Mutating an antibody Fv against SdhE

Target, the FAD assembly factor SdhE from Alphaproteobacteria: MDVRRKKLLFQSEHCGIRENDFLLGRFAERRLSSLSDEQLDRYELLLKESDNDIYNWVTGRVPVPERHDHDVMAALISFAKEF

Starting Fv, heavy (HC) and light (LC) variable domains: VH: QVQLVESGGGVVQPGRSLRLSCASSGFDFGFESMHWVRQPPGKGLEWVAFIFFIGGEKYYSDSVKGRFTISRDNSKNTVYLQMNSLRAEDTALYYCARPDHSNNYGNGLAYWGQGTLVTVSS VL: EIVLTQSPSSLSASVQDRVTITCRASQVISDNLAWFQQKPGKAPKLLIYAASSLQSGVPSRFRGSGSGTDFTLTISSLQPEDFATYYCQQSGSDVDTFGGGTKVDIK

Here is the predicted structure of the unmutated complex.
Amino acid sequence: MDVRRKKLLFQSEHCGIRENDFLLGRFAERRLSSLSDEQLDRYELLLKESDNDIYNWVTGRVPVPERHDHDVMAALISFAKEF
Amino acid sequence: QVQLVESGGGVVQPGRSLRLSCASSGFDFGFESMHWVRQPPGKGLEWVAFIFFIGGEKYYSDSVKGRFTISRDNSKNTVYLQMNSLRAEDTALYYCARPDHSNNYGNGLAYWGQGTLVTVSS
Amino acid sequence: EIVLTQSPSSLSASVQDRVTITCRASQVISDNLAWFQQKPGKAPKLLIYAASSLQSGVPSRFRGSGSGTDFTLTISSLQPEDFATYYCQQSGSDVDTFGGGTKVDIK
């Protein structure tokens, strides 16, 4: 795994709330190596959002905003349902 | 307002089983992660179990692993603690608790019920 | 499981004293530490989350500090209503643990 992906994996595992650490950490562990550079760009931008916003989007408490309404978010939501 | 109400406590003999319930209300349709925390009379707090917001992941303290099972019924907004092979050491007031992620409180347990008492004695 | 060692186990102090309680983790937990206050017959009340962040509605005389393994709760000017037992809790692993508690008696 290259340096960029290793950094994103660490960030995914240390989001700040346990639910996000588990979900994003495991998503990153299983999927990060298969994401394209464009998908990594989308994921990195997603990780810059607050833990509460990410949690609320993934659980469906708040609609996903247009800026994150893309393939990576859909994959993350689908991954959360498989838990 | 967020409310958590535990029930199902009582007096039982060692080796028997009980099921505790934690009914929740006053928060939205999303799944919430839930914890059980117990306190033996006159003693400190002891974390017992955690269930993830979608019900797939479950974690237990070493003291209850293999004997207790946490579960949830999302249609009833209820979390359960199935307690098997009860011991005198399991005597405690059992709380359910949850974090508050709406204000980015990390993993701090912001909401607690009033507890339900479990007494295990011969 | 990560062991949290609180000290002291009890203390007595006068109103307006500065009170300091420590919590040491057996492993690094970053800032994944919370502090609770519990009064007799009541559920615990969250005071501090993420090691140093003050919970809404908690008086500013309560302050949390530290990171990694060594954490401190400070009450800058003890009030009569602060008579309680205080607990730390870590969430830095899959399994949470509480400290043994610190009972604060007001002289």

Numbering runs sequentially along each chain, not by an antibody scheme. Binder residues carry HC or LC, and unprefixed residues belong to the target. All structures and effects on binding were predicted computationally, and none was measured at the bench.

The site was largely helical. One stretch presented Arg18, Glu19 and Phe22, with loop residue Ile17 just before them and Phe83 nearby. Another presented Asn52, Tyr55, Asn56 and Thr59, followed by Arg61 in a loop. The starting Fv covered both with its three HC loops and CDR-L3. Each design was compared with the parent sequence, the best one up to that point.

Design 1 carried HC F50Y and HC F52N in CDR-H2. HC Phe50 had packed against Arg18 and Phe22, and HC Phe52 against Glu19, Phe22 and Phe83. With these mutations, the binder was predicted to rank alongside the parent sequence. HC Tyr50 kept Arg18, left Phe22 and hydrogen-bonded to Glu19, while HC Asn52 made no lasting contact. The new bond may have offset the lost aromatic packing. Neither mutation was kept.

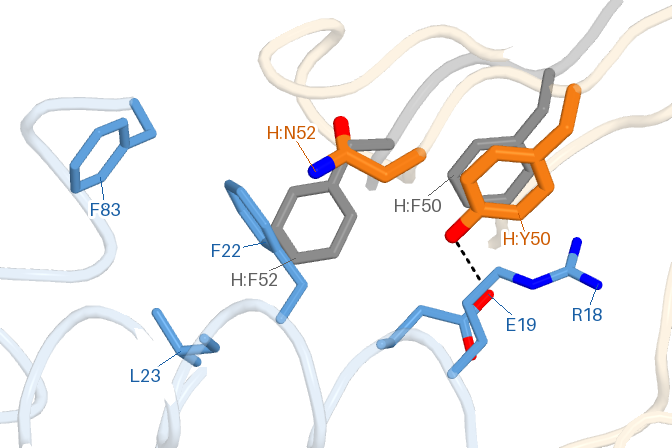
HC F50Y and F52N near Arg18, Glu19, Phe22 and Phe83, with old side chains gray, new ones orange and target residues blue. Throughout, dashed lines are the polar contacts of just the one model drawn; the text follows the consensus of the predictions, so the two can differ.

Design 2 paired HC F52N with LC S93G in CDR-L3, where the serine had only grazed Arg18. Predicted binding deteriorated sharply. No reliable pose emerged, so there were no new contacts to read. Since design 1 had tolerated HC Asn52, either HC Tyr50 had compensated there or the flexible glycine did harm here.

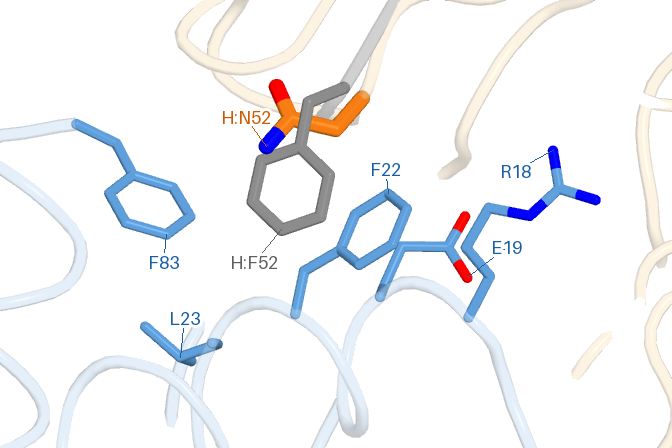
HC F52N, laid onto the parent pose, near Glu19, Phe22 and Phe83.

Design 3 combined HC H35N in CDR-H1 with HC N104W in CDR-H3. HC His35 had brushed Arg18, and HC Asn104 had rested on Asn52 with a backbone hydrogen bond. The pair was predicted to reduce affinity. The complex could not be modelled with confidence. Tryptophan may have been too bulky beside Asn52, although the loss of the histidine could also have mattered.

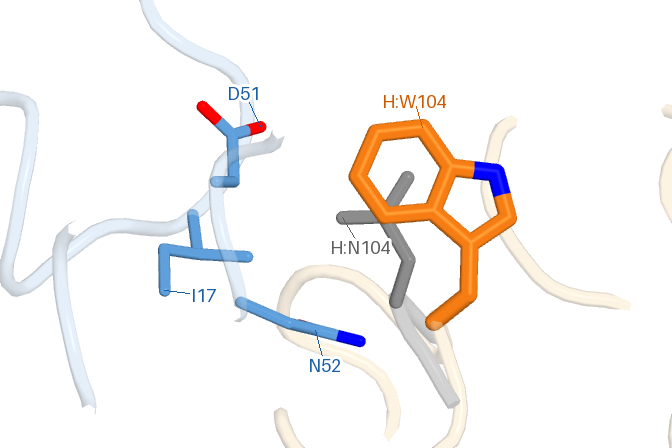
HC N104W, laid onto the parent pose, near Ile17, Asp51 and Asn52.

Design 4 introduced HC E57W in CDR-H2 and HC S102D in CDR-H3. HC Glu57 had formed a salt bridge with Arg26 and touched Phe83, while HC Ser102 had scarcely reached Asn52. Versus the parent sequence, this design was expected to bind about equally well. HC Trp57 lay against Phe22, Arg26 and Phe83, HC Asp102 paired with Arg61, and HC Phe52 lost Phe22. One salt bridge had replaced another, plausibly for no net gain, and the parent sequence stayed.

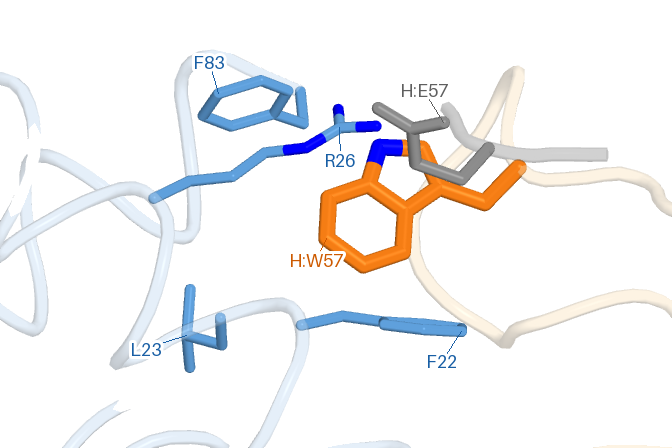
HC E57W near Phe22, Arg26 and Phe83.

Design 5 made HC G56L in CDR-H2 and HC N107L in CDR-H3. HC Gly56 had lightly touched Phe83. HC Asn107 had packed against Ile17 and Arg18 and hydrogen-bonded to the Arg18 backbone. The result was a poorer predicted binder than the parent sequence, with no dependable pose. Leucine's side chain could not supply that hydrogen bond, and replacing a loop glycine may have added strain.

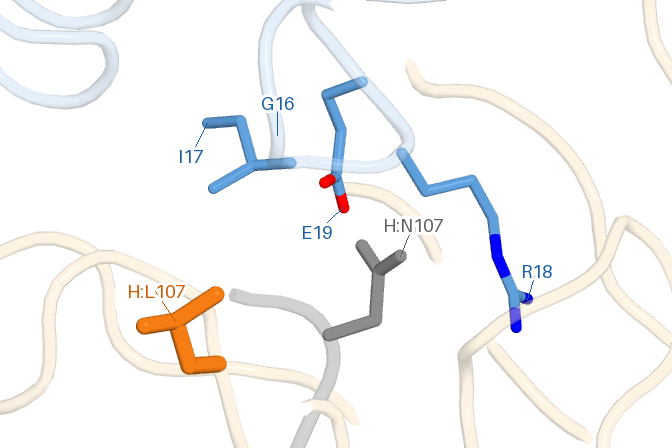
HC N107L near Gly16, Ile17, Arg18 and Glu19.

Design 6 carried HC F52M and HC Y105G. HC Phe52 had contacted Glu19, Phe22 and Phe83, whereas HC Tyr105 in CDR-H3 had no stable contact. With these mutations, the binder ranked above the parent sequence in the predictions. HC Met52 retained Glu19 and Phe22, and HC Gly105 lay just within reach of Ile17, Asp51 and Asn52. HC Ile54 and HC Glu57 took over from HC Phe50 and HC Tyr59 on Phe22, and the HC Ser102 backbone bonded to Asn56. A flexible hydrophobe and the removal of an idle ring may together have let the loops settle. This became the parent sequence.

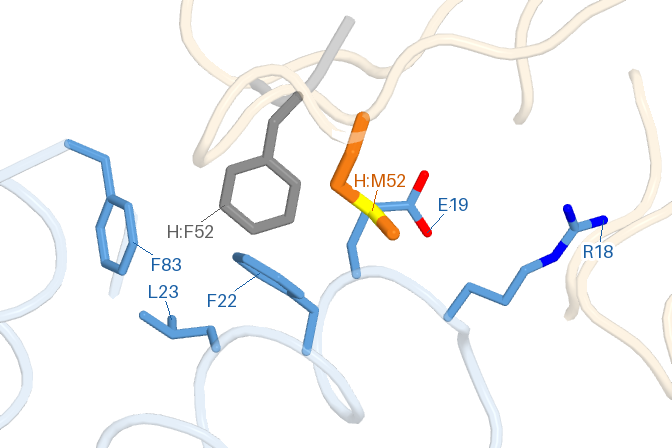
HC F52M near Glu19, Phe22 and Phe83.

Design 7 added HC F31I in CDR-H1 and LC D94N in CDR-L3. HC Phe31 had touched Thr59 and bonded to Tyr55 through its backbone, and LC Asp94 had only skimmed Arg18. Modelled binding improved. HC Ile31 kept the bond and packed against Tyr55, Thr59 and Arg61, with HC Phe53 also gaining Tyr55 and Thr59. LC Asn94 remained marginal. Better packing around Tyr55 probably outweighed the loss of two salt bridges, HC Glu32 to Arg61 and HC Glu57 to Arg26. Both mutations were carried forward.

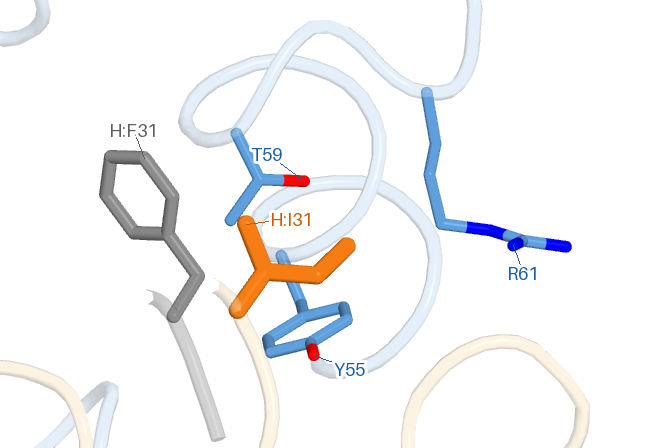
HC F31I near Tyr55, Thr59 and Arg61.

Design 8 tested HC S102T and LC D96Y. HC Ser102 had contacted Arg61 and made its backbone bond to Asn56, while LC Asp96 in CDR-L3 had formed a salt bridge with Arg18. The predicted effect was a drop in affinity. HC Thr102 preserved both contacts, but LC Tyr96 hardly met Arg18, and HC Asn107 no longer packed against it. Losing the charge pair seemed the likelier cause, despite new hydrogen bonds elsewhere to Gly16 and Arg18.

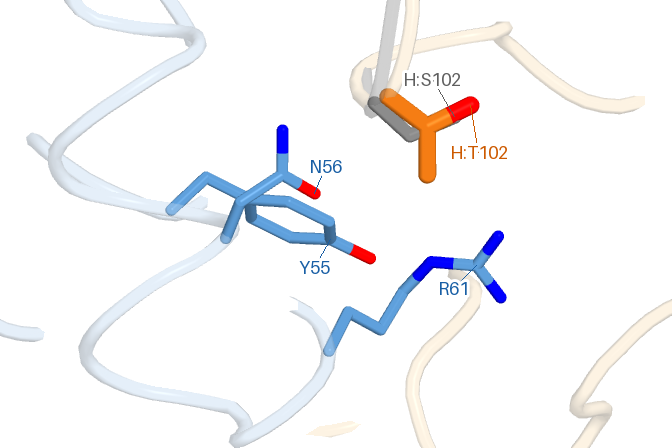
HC S102T near Tyr55, Asn56 and Arg61.

Design 9 altered CDR-H3 with HC H101I and HC N103V. HC His101 had sat against Ile17, Glu19 and Tyr55 and hydrogen-bonded to Glu19, while HC Asn103 had grazed Asn52. Versus the parent sequence, it was computed to bind far worse. HC Ile101 kept its packing on Glu19 and Tyr55 but lost Ile17 and the bond, and HC Val103 held no contact. Bonds from HC Ser102 to Asn56 and HC Asn107 to Arg18 also vanished. A nonpolar group against the Glu19 carboxylate was a likely liability.

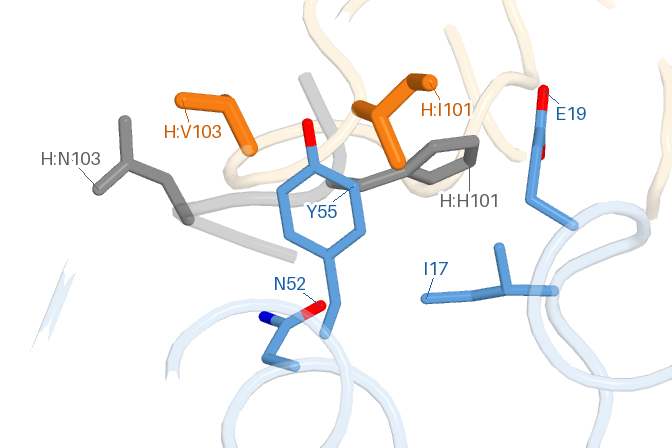
HC H101I and N103V near Ile17, Glu19, Asn52 and Tyr55.

Design 10 combined HC F50D with HC S102D. HC Phe50 had packed against Arg18, and HC Ser102 had engaged Asn56 and Arg61. This was a much poorer predicted binder than the parent sequence, and no trustworthy pose was found. HC Asp102 had been tolerated in design 4, on an earlier parent, so suspicion fell on HC Asp50. It removed an aromatic surface and may have placed negative charge too near Glu19.

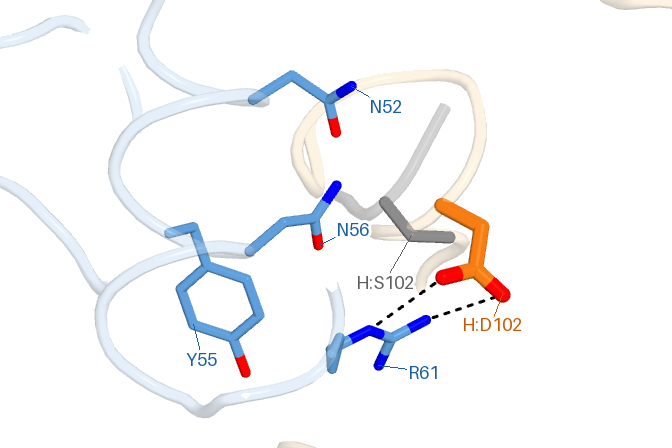
HC S102D near Asn52, Tyr55, Asn56 and Arg61.

Design 11 carried HC I31T and HC N107Y. HC Ile31 had packed against Tyr55, Thr59 and Arg61, and HC Asn107 had held Arg18 by packing and a bond to its backbone. With these mutations, the binder was predicted to rank far below the parent sequence. HC Thr31 hydrogen-bonded to Arg61 but kept only Thr59 as a packing partner. HC Tyr107 left Arg18 for Ile17 and Asp51, and HC His101 lost its packing on Ile17 and Glu19. The new polar contacts apparently could not replace the close fit at these positions.

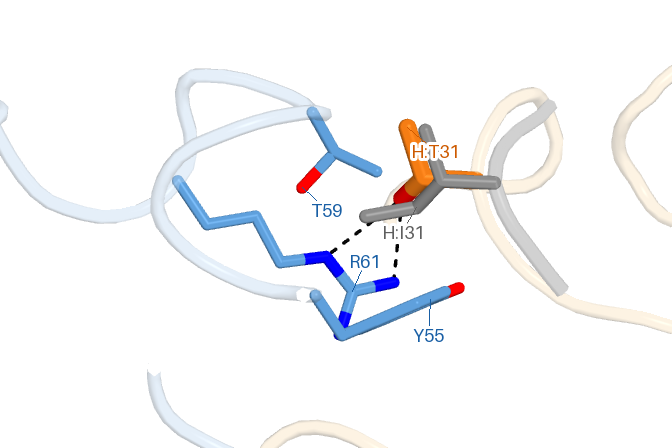
HC I31T near Tyr55, Thr59 and Arg61.

Design 12 introduced HC G55A in CDR-H2 and LC N94Y. HC Gly55 had only brushed Phe22 and Phe83, and LC Asn94 had done the same with Arg18. Predicted binding improved. HC Ala55 packed against both phenylalanines, while LC Tyr94 lay on Arg18 and hydrogen-bonded to the Phe22 backbone. HC Asn107 gained Gly16 and Ile17, and LC Ser91 gained Arg18. A methyl group suits a small hydrophobic gap and an aromatic ring suits arginine, so either or both could have helped. This became the parent sequence.

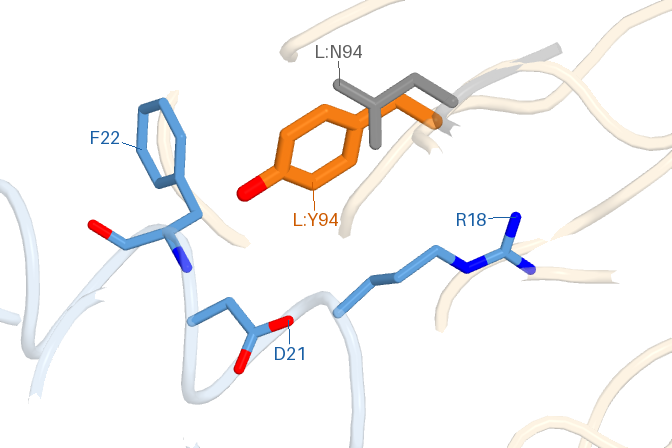
LC N94Y near Arg18, Asp21 and Phe22.

Design 13 made HC S102E and LC S93T. HC Ser102 had by now bonded to Arg61 and, through its backbone, to Asn52 and Asn56. The LC Ser93 backbone had bonded to Arg18. The pair was predicted to be strongly affinity-reducing. HC Glu102 formed a salt bridge with Arg61 but lost both backbone bonds, and HC His101 let go of Ile17 and Asn52. LC Thr93 kept its bond. CDR-H3 appeared to have loosened, though the contacts did not show which mutation was responsible.

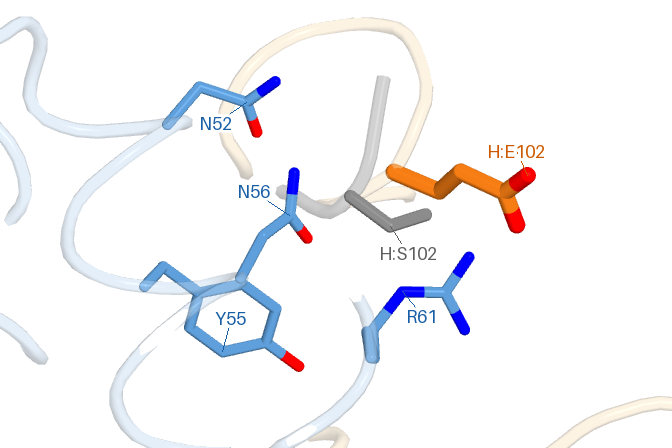
HC S102E near Asn52, Tyr55, Asn56 and Arg61.

Design 14 paired HC S102E with HC E32N in CDR-H1, where the glutamate had hydrogen-bonded to Tyr55. Versus the parent sequence, it was expected to bind about as well. HC Asn32 barely reached Tyr55, while HC Glu102 paired with Arg61 and this time retained the Asn56 bond. Glutamate could therefore be accommodated. Either removing a nearby acid had eased repulsion, or LC Thr93 had been the problem in design 13. The parent sequence was unchanged.

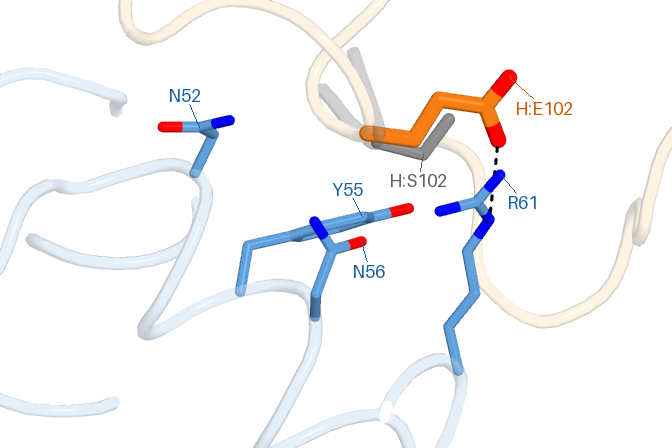
HC S102E with Asn52, Tyr55, Asn56 and Arg61.

Design 15 tested HC G105K and LC S91E in CDR-L3. HC Gly105 had lightly touched Ile17, Asp51 and Asn52, and LC Ser91 had packed against Arg18. It came out a poorer predicted binder than the parent sequence. HC Lys105 gained packing and a backbone bond with Asn52, LC Glu91 formed a salt bridge with Arg18, and HC Asn107 lost Ile17. These contacts did not readily explain the decline, although partly burying new charges can be costly.

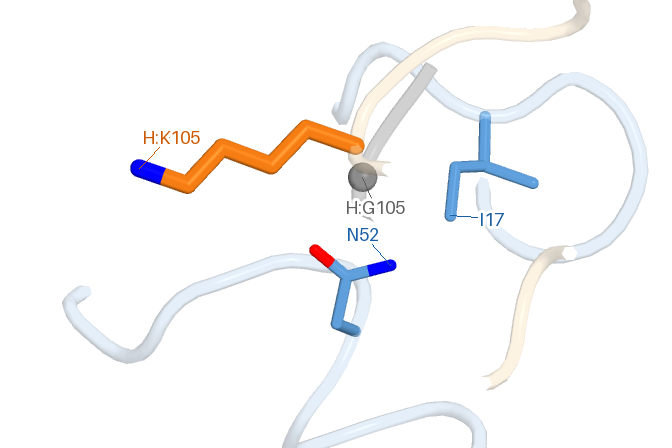
HC G105K near Ile17 and Asn52.

Design 16 carried HC H101L and LC D96Q. HC His101 had packed among Ile17, Glu19 and Tyr55 and bonded to Glu19 and Asn52, while LC Asp96 had paired with Arg18. With these mutations, the binder ranked far below the parent sequence in the predictions. HC Leu101 kept only packing against Glu19 and Tyr55, and LC Gln96 scarcely touched Arg18. Echoing designs 8 and 9, this suggested that the adjacent charges of Arg18 and Glu19 needed their polar partners.

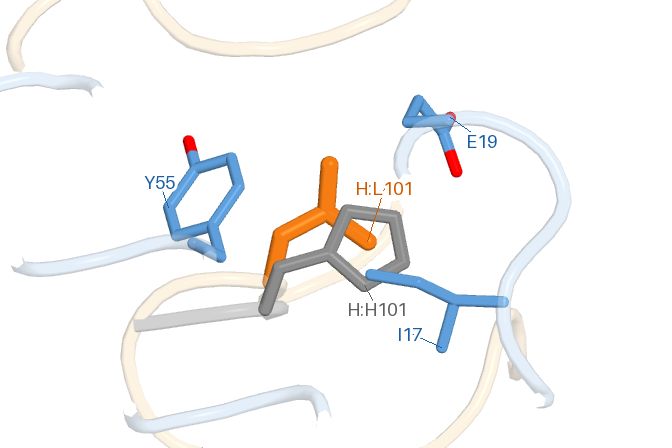
HC H101L near Ile17, Glu19 and Tyr55.

Design 12 was the best overall. It was predicted to bind far better than the start, with a confidently modelled interface, and carried HC F31I, F52M, G55A and Y105G plus LC D94Y.

Its sequence: VH: QVQLVESGGGVVQPGRSLRLSCASSGFDFGIESMHWVRQPPGKGLEWVAFIMFIAGEKYYSDSVKGRFTISRDNSKNTVYLQMNSLRAEDTALYYCARPDHSNNGGNGLAYWGQGTLVTVSS VL: EIVLTQSPSSLSASVQDRVTITCRASQVISDNLAWFQQKPGKAPKLLIYAASSLQSGVPSRFRGSGSGTDFTLTISSLQPEDFATYYCQQSGSYVDTFGGGTKVDIK

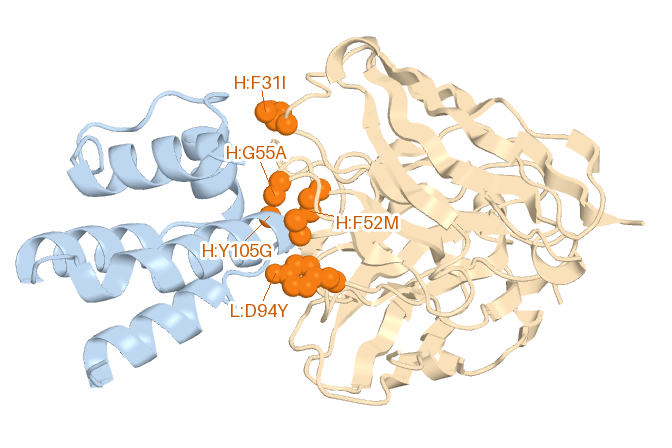
The whole final complex, target pale blue and binder pale orange, with side chains that differ from the start as orange spheres.

Mutations always came in pairs, so preferences at single positions remained inferences. The predictions favored surrounding Arg18 with an acid at LC 96, aromatics at HC 50 and LC 94, and an asparagine at HC 107 to bond to the target backbone. At Glu19 they favored hydrogen-bonding partners, HC His101 and HC Ser33. The Phe22 and Phe83 patch suited nonpolar HC Met52, HC Ile54 and HC Ala55, while Tyr55 and Thr59 suited HC Ile31 and HC Phe53. Near Asn52 and Asn56, small residues at HC 102 and HC 105 sufficed.

The predictions argued against aliphatic residues at HC 101, larger hydrophobes at HC 107, an acid at HC 50 and neutralizing LC 96. No design that added a salt bridge to Arg61 or Arg18 ranked above its parent. The predicted gains came with closer packing around the polar anchors already in place.